Interviewer: The target is an RND transporter from Betaproteobacteria: MKKSPMTALLLAAATTLAGAQPLIDGEVRKVDAAQNKITLKHGEIAHLDMPPMSMVFQVKDPALLAKVKAGDKVRFSVDRIDGVYTVTAIELAK

The starting nanobody, numbered sequentially along its chain, is: EVQLVESGGGLVQPGGSLRLSCAASRFTDGFPFMYWVRQAPGKGLEWVSEIDEDGDSTKYPDSVKGRFTISRDNAKNTLYLQMNSLRPEDTAVYYCAAQAELRRGGRYRFFFYRGQGTLVTVSS

Predicted complex (target, then binder):
């Protein structure tokens, strides 16, 4: 099986692609700018059928990592890009 | 390719114990996180536990805290869930899940995998 048999079954019910993707609540656990990745403890990601958990994400734009550090509460957007869960936007929250 | 195979499910009486195992394939550069998730009949997926790569951080929801223990043996690529003081509401299919670090095109990438599940039934 190729790399994403489980992902082919994870169809999100939310289909509003005309505007911004939903922002997910999260907390930054680790930032690795050298490898362009971030570890987030995140809330539910309904469009990817993922319950709250901690995961390592790739980041679409390395500049997004400059805005956050470990311990920060954030809101972020995520999608699967080429089979990889990728943060596409991130901002500090309270 | 990463494969996750769960075992150890079965029928147990309330108050009993079970130990679930999940054997992971060796074709990976690591598992930064491993998880147990479950799906009770007619319900959605519920996160049950997570453990980081070194086993230093374990997390549980209040519904299982103090009764369930996640552990991993990185030498055997095996994840465990010790379930004690089982209740009928713990009845579910239990899935092993993992984030795997794989090399693709000379780069490390992270992919999410879930096994096929093992049924746990808690009933008198």
């Amino acid at each position: 099986m190729k790399k994403s048999p489980m992902t082919a079954l994870l169809l999100a019910a939310a289909t509003t692609l005309a505007g911004a993707q939903p922002l997910i609540d999260g907390e930054v656990r680790k930032v690795d700018a050298a490898q362009n990745k971030i570890t987030l403890k995140h809330g539910e990601i309904a469009h990817l059928d993922m319950p709250p958990m901690s995961m390592v994400f790739q980041v679409k734009d390395p500049a997004l990592l400059a805005k956050v550090k470990a311990g920060d509460k954030v809101r972020f957007s995520v999608d699967r890009i080429d089979g990889v869960y990728t943060v596409t936007a991130i901002e500090l929250a309270k | 390719e990463v494969q996750l195979v769960e075992s150890g499910g079965g029928l147990v009486q309330p108050g009993g114990s079970l130990r679930l195992s999940c054997a992971a394939s060796r074709f990976t550069d690591g598992f930064p996180f491993m998880y147990w998730v479950r799906q009770a009949p007619g319900k959605g997926l519920e996160w049950v536990s997570e453990i980081d790569e070194d086993g230093d951080s374990t997390k549980y929801p209040d519904s299982v805290k103090g009764r369930f223990t996640i552990s991993r043996d990185n030498a055997k690529n095996t994840l465990y869930l010790q379930m004690n003081s089982l209740r009928p509401e713990d009845t579910a299919v239990y899935y092993c899940a993992a984030q795997a670090e794989l090399r693709r095109g000379g780069r490390y990438r992270f992919f999410f995998y879930r096994g096929q599940g093992t049924l746990v039934t808690v009933s008198s």

Designer: Every binding verdict here is computed from predicted structures; nothing is measured.

Interviewer: What does F33V/F111H/Y113W do to the nanobody?

Designer: It is predicted to bind worse. Originally, Phe33 rests against target Thr39, Ser54, Met55 and Val56, Phe111 meets target Gly83, and Tyr113 has no consistent partner. The candidate cannot be placed reliably, so contacts offer no explanation.

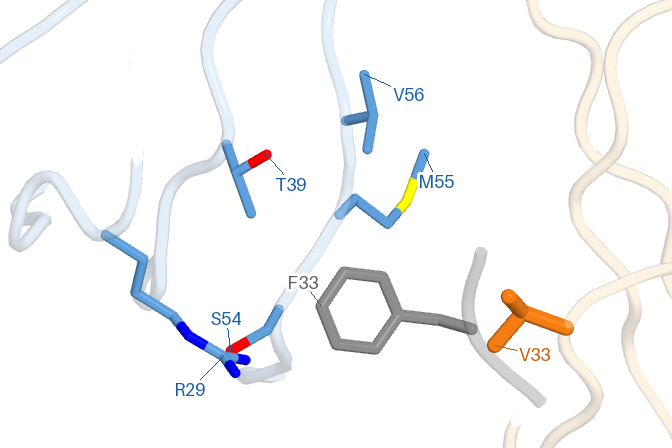
F33V near target Thr39 and Ser54 to Val56, with the old side chain gray, the new one orange and target residues blue. These views use one predicted model apiece and draw its polar contacts as dashes; the text counts only contacts that most of the models share.

Interviewer: What about Y108S/F110P?

Designer: The modelled interface improves greatly, making this the best design so far. Tyr108 only grazes target Gln58, whereas Ser108 hydrogen-bonds through its backbone to target Lys37. Replacing Phe110 with proline keeps target Val56 and trades Lys37 for Val84. Proline's compact, rigid ring may help seat the CDR3 loop, though the mutations arrive together.

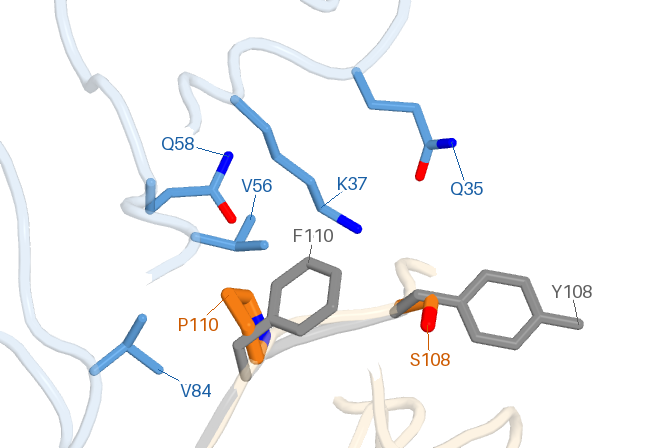
Y108S/F110P beside target Lys37, Val56, Gln58 and Val84.

Interviewer: And adding S108N/R109L/F111T?

Designer: That is expected to be a weaker binder. Asn108 and Leu109 keep their predecessors' contacts, but Thr111 only brushes the target where Phe111 lies against its Gly83 and Val84. Binder Pro32 and Phe33 also lose contacts, leaving no single culprit.

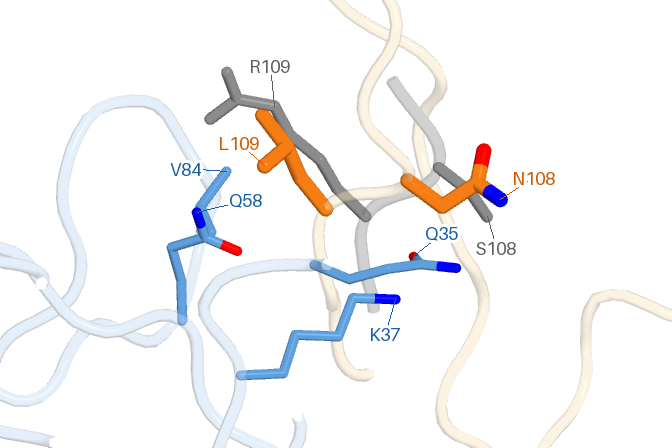
S108N/R109L near target Lys37, Gln58 and Val84.

Interviewer: How does F33Y/R109Y fare?

Designer: The modelled interface deteriorates. Tyr33 loses phenylalanine's hold on the target, while Tyr109 keeps target Val84 and adds Gln58. The extra hydroxyl at binder position 33 may fit poorly, but its effect is not isolated.

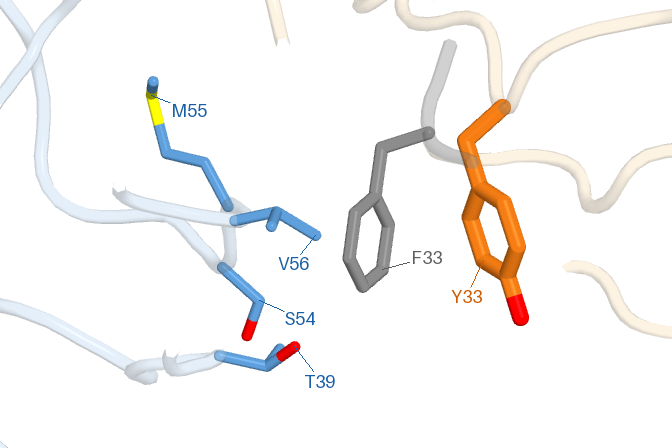
F33Y with target Thr39, Ser54, Met55 and Val56.

Interviewer: What happens with E50A/Q99N/F111M?

Designer: Predicted binding is far worse. Alanine cannot reproduce Glu50's hydrogen bonds to target Ser54. Asn99 preserves glutamine's contacts, and Met111 keeps target Val84 but drops Gly83. Binder Ser108 also loses its bond to target Lys37, so several losses may add up.

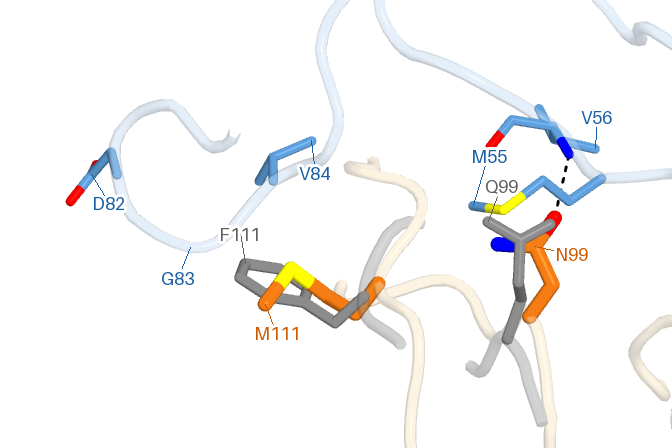
Q99N/F111M near target Met55, Val56, Gly83 and Val84.

Interviewer: And F33Y/F112Y?

Designer: This candidate is predicted to bind worse. Here Tyr33 retains the old contacts, and Tyr112 adds target Met55 to Met50 and Tyr85. The contacts don't explain the decline.

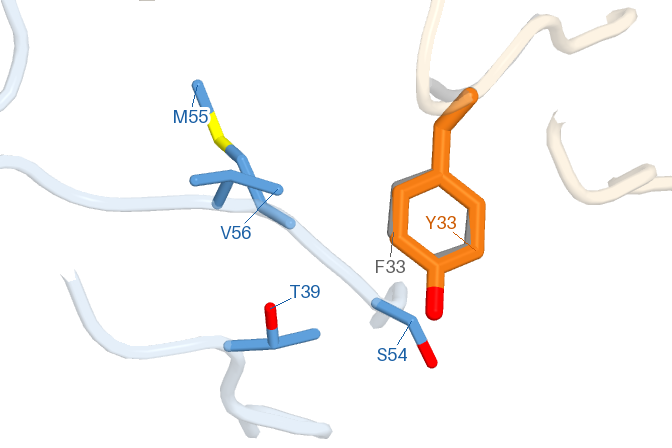
F33Y beside target Thr39 and Ser54 to Val56.

Interviewer: What does E101Y/R107S change?

Designer: Expected binding stays about the same, so neither mutation is kept. Glu101's salt bridge with target Lys37 gives way to tyrosine packing against that lysine, which may compensate. Ser107 loses only arginine's glancing contact with target Gln35.

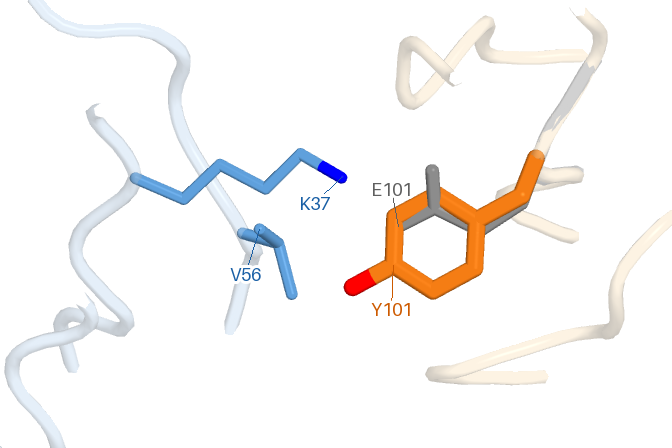
E101Y with target Lys37 and Val56.

Interviewer: How about Q99N/R109L/F111T?

Designer: The modelled interface improves, and this becomes the best design so far. Asn99 still touches target Met55 and Val56 and bonds to the latter's backbone; Leu109 stays against target Val84. Thr111 replaces aromatic packing with a hydrogen bond to the target's Gly83 backbone. Binder Arg104 now bonds to the backbone of target Asp82, and Pro110 reaches target Phe57 and Gln58, although binder Glu50 loses its bonds to target Ser54.

The same R109L/F111T pair loses ground alongside S108N, so its value apparently depends on the rest of the loop.

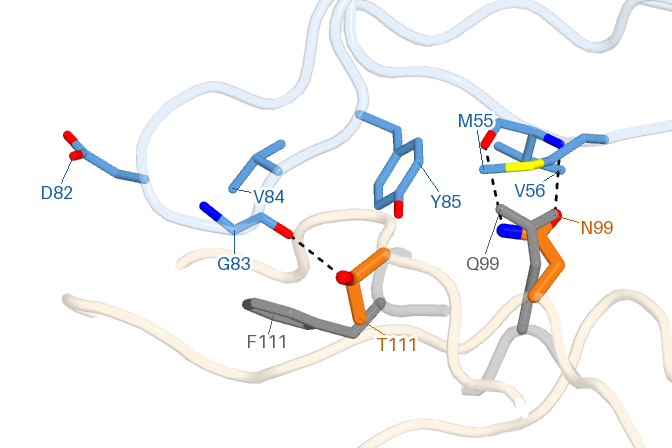
Q99N/F111T near target Met55, Val56 and Asp82 to Tyr85.

Interviewer: From there, what does L109D/P110L do?

Designer: It gives a weaker predicted binder. Asp109 still meets target Val84, but puts a charge beside a nonpolar side chain. Leu110 keeps proline's backbone bond with target Tyr85 while trading Gln58 for Lys37. Binder Arg104, Ser108 and Thr111 lose their hydrogen bonds, suggesting a less well seated loop.

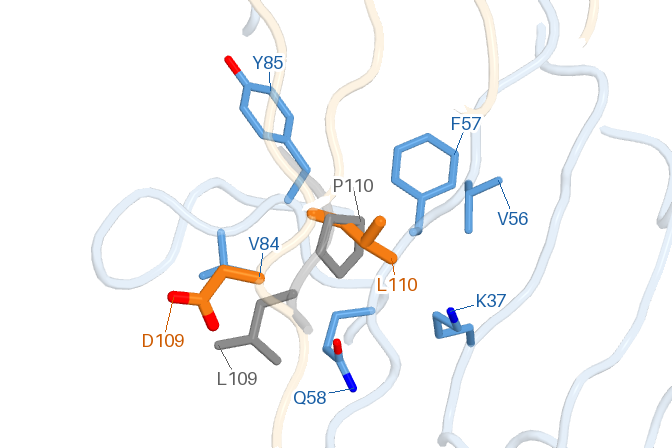
L109D/P110L among target Lys37, Val56, Val84 and Tyr85.

Interviewer: And R104Y/S108G/F112Y?

Designer: The modelled interface holds about level, and the candidate is set aside. Tyr104 gives up the bond to target Asp82, which therefore seems dispensable. Gly108 keeps the backbone bond to target Lys37, which needs no side chain. Tyr112 matches phenylalanine's contacts with target Met50, Met53, Met55 and Tyr85.

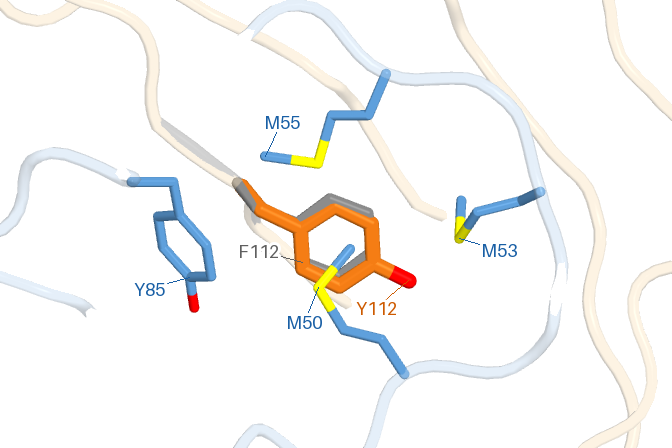
F112Y with target Met50, Met53, Met55 and Tyr85.

Interviewer: What comes of Y35K/R104H/F112M?

Designer: It is expected to be a far weaker binder. Beforehand, Tyr35 lies against target Met53 and bonds to the Ser54 backbone, Arg104 reaches target Asp82, and Phe112 covers the target's methionines. Afterwards, no dependable placement emerges. Removing two rings and introducing a charge beside that greasy patch is a plausible cause.

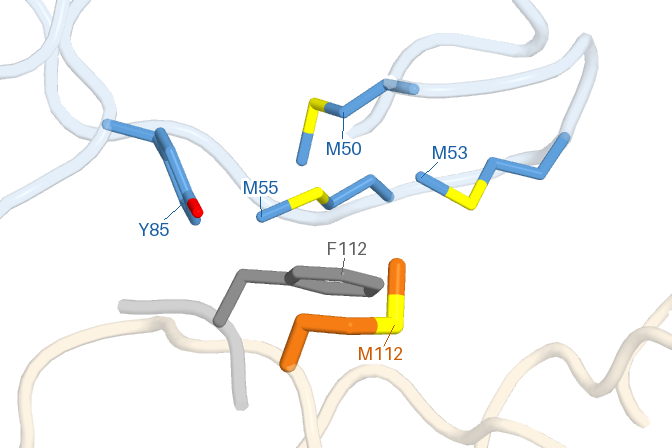
F112M with target Met50, Met53, Met55 and Tyr85.

Interviewer: How does N99Q/P110F/T111F compare?

Designer: The modelled interface deteriorates sharply, and the nanobody shifts. Gln99 keeps asparagine's contacts, but Phe110 loses target Phe57, Gln58 and the Tyr85 backbone bond, settling on Lys37 and Val56. Phe111 merely skims target Gly83. Renewed bonds from binder Glu50 to target Ser54 apparently cannot compensate.

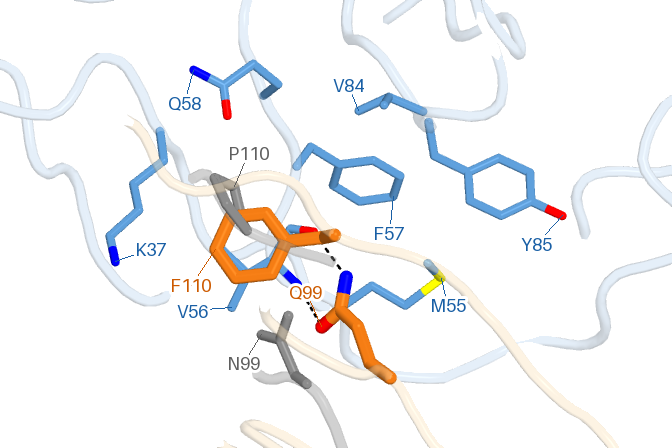
N99Q/P110F near target Lys37, Met55 to Gln58, and Tyr85.

Interviewer: And F33S/P110F?

Designer: It is predicted to bind much worse. Ser33 drops phenylalanine's contacts, and Phe110 again forfeits target Phe57, Gln58 and Tyr85. Binder Glu101 and Ser108 also lose their links to target Lys37. The recurring pattern suggests that phenylalanine at 110 disturbs the loop.

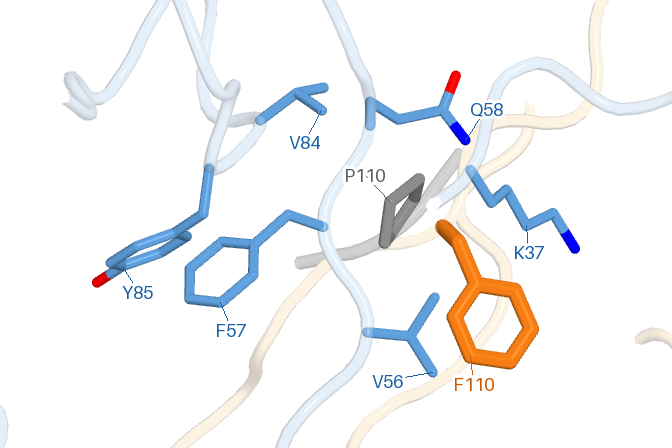
P110F beside target Lys37, Val56 to Gln58, and Tyr85.

Interviewer: What about E50T/F112I?

Designer: Expect a much weaker binder. Thr50 loses only a marginal contact with target Ser54. Ile112 keeps target Met55 and Tyr85 but no longer reaches Met50 or Met53. A broad aromatic face probably spans these sulfur-containing side chains better than a short branched one, although E50T may contribute.

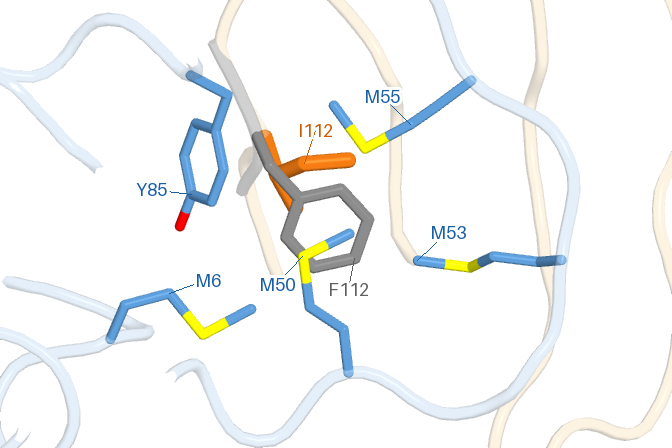
F112I among target Met50, Met53, Met55 and Tyr85.

Interviewer: What happens with D29S/F33V?

Designer: The candidate is predicted to bind better and becomes the best design so far. Neither Asp29 nor Ser29 consistently touches the target, and Val33 gives up packing against target Thr39 and Ser54 to Val56, so direct contacts don't explain the gain. Binder Lys59 is no longer close to target Arg29, which may relieve repulsion between positive charges.

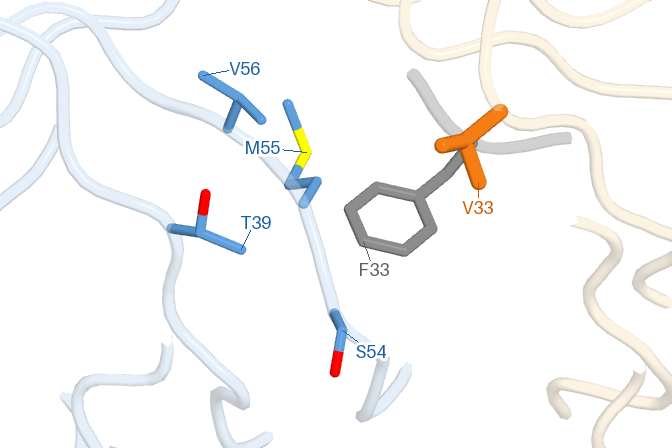
F33V with target Thr39, Ser54, Met55 and Val56.

Interviewer: And adding Y35I/E50Q/S108D?

Designer: The modelled interface deteriorates. Ile35 still meets target Met53 but has no hydroxyl to bond to the Ser54 backbone. Gln50 remains peripheral, and Asp108 retains the backbone bond to target Lys37. The missing hydroxyl may matter, though binder Leu109 also loses target Gln58.

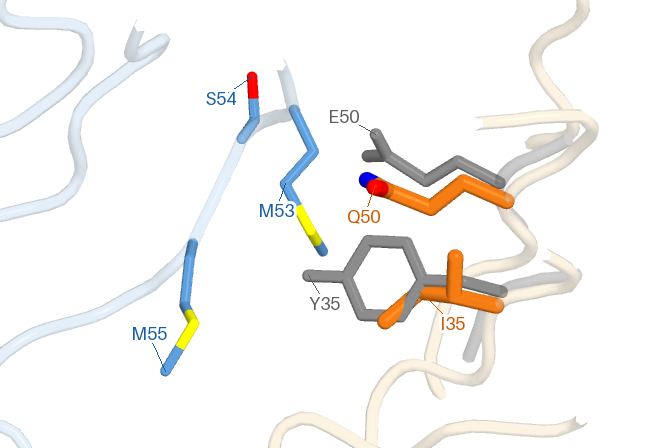
Y35I/E50Q beside target Met53, Ser54 and Met55.

Interviewer: How does P110F/T111F fare?

Designer: Predicted binding is far worse. Phe110 again loses target Phe57, Gln58 and the Tyr85 bond. Phe111 leans on target Gly83 and Val84 but lacks threonine's hydrogen bond. Binder Glu101, Leu102 and Arg104 lose contacts too, suggesting disruption along CDR3.

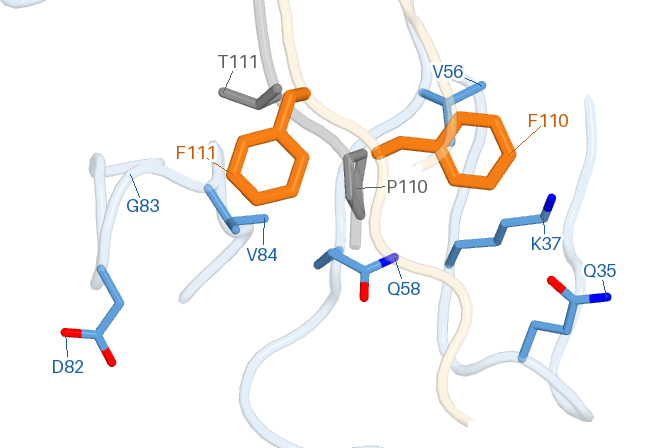
P110F/T111F near target Lys37, Val56, Gly83 and Val84.

Interviewer: Which design is best overall?

Designer: The one carrying D29S/F33V/Q99N/Y108S/R109L/F110P/F111T, with a confidently modelled interface and far better predicted binding than the start: EVQLVESGGGLVQPGGSLRLSCAASRFTSGFPVMYWVRQAPGKGLEWVSEIDEDGDSTKYPDSVKGRFTISRDNAKNTLYLQMNSLRPEDTAVYYCAANAELRRGGRSLPTFYRGQGTLVTVSS

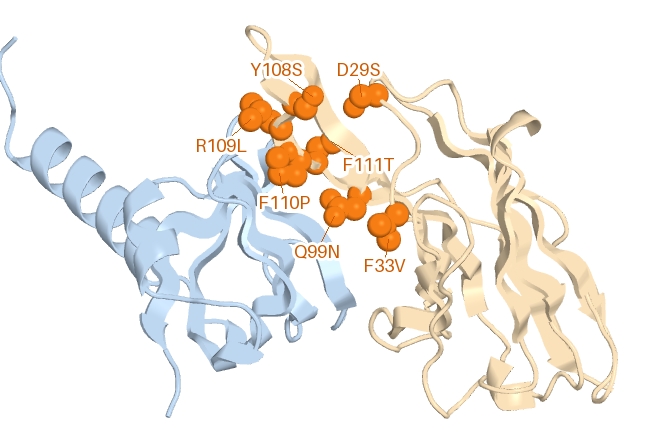
The final complex, with the target pale blue, the binder pale orange and side chains that differ from the start as orange spheres.

Interviewer: What does this target want from a binder?

Designer: The predictions favor a CDR3 that fits closely against the target's backbone. Binder Pro110 lies along target Val56 to Gln58 and pairs with the Tyr85 backbone, flanked by nonpolar Leu109 on target Val84 and Thr111 bonding to target Gly83. Small serine or glycine suits binder position 108, while the Asn99 amide bonds to target Val56.

They also favor aromatic rings over the target's methionines: phenylalanine or tyrosine at binder position 112, and Tyr35, which also bonds to target Ser54. Framework Leu45 and Trp47 extend this patch, while a ring at binder position 33 appears unnecessary.

The predictions disfavor bulky replacements for Pro110, nonaromatic residues at 35 or 112, a negative charge at 109 and replacing Glu50. Those lessons come from combined mutations, so each may depend on its neighbors.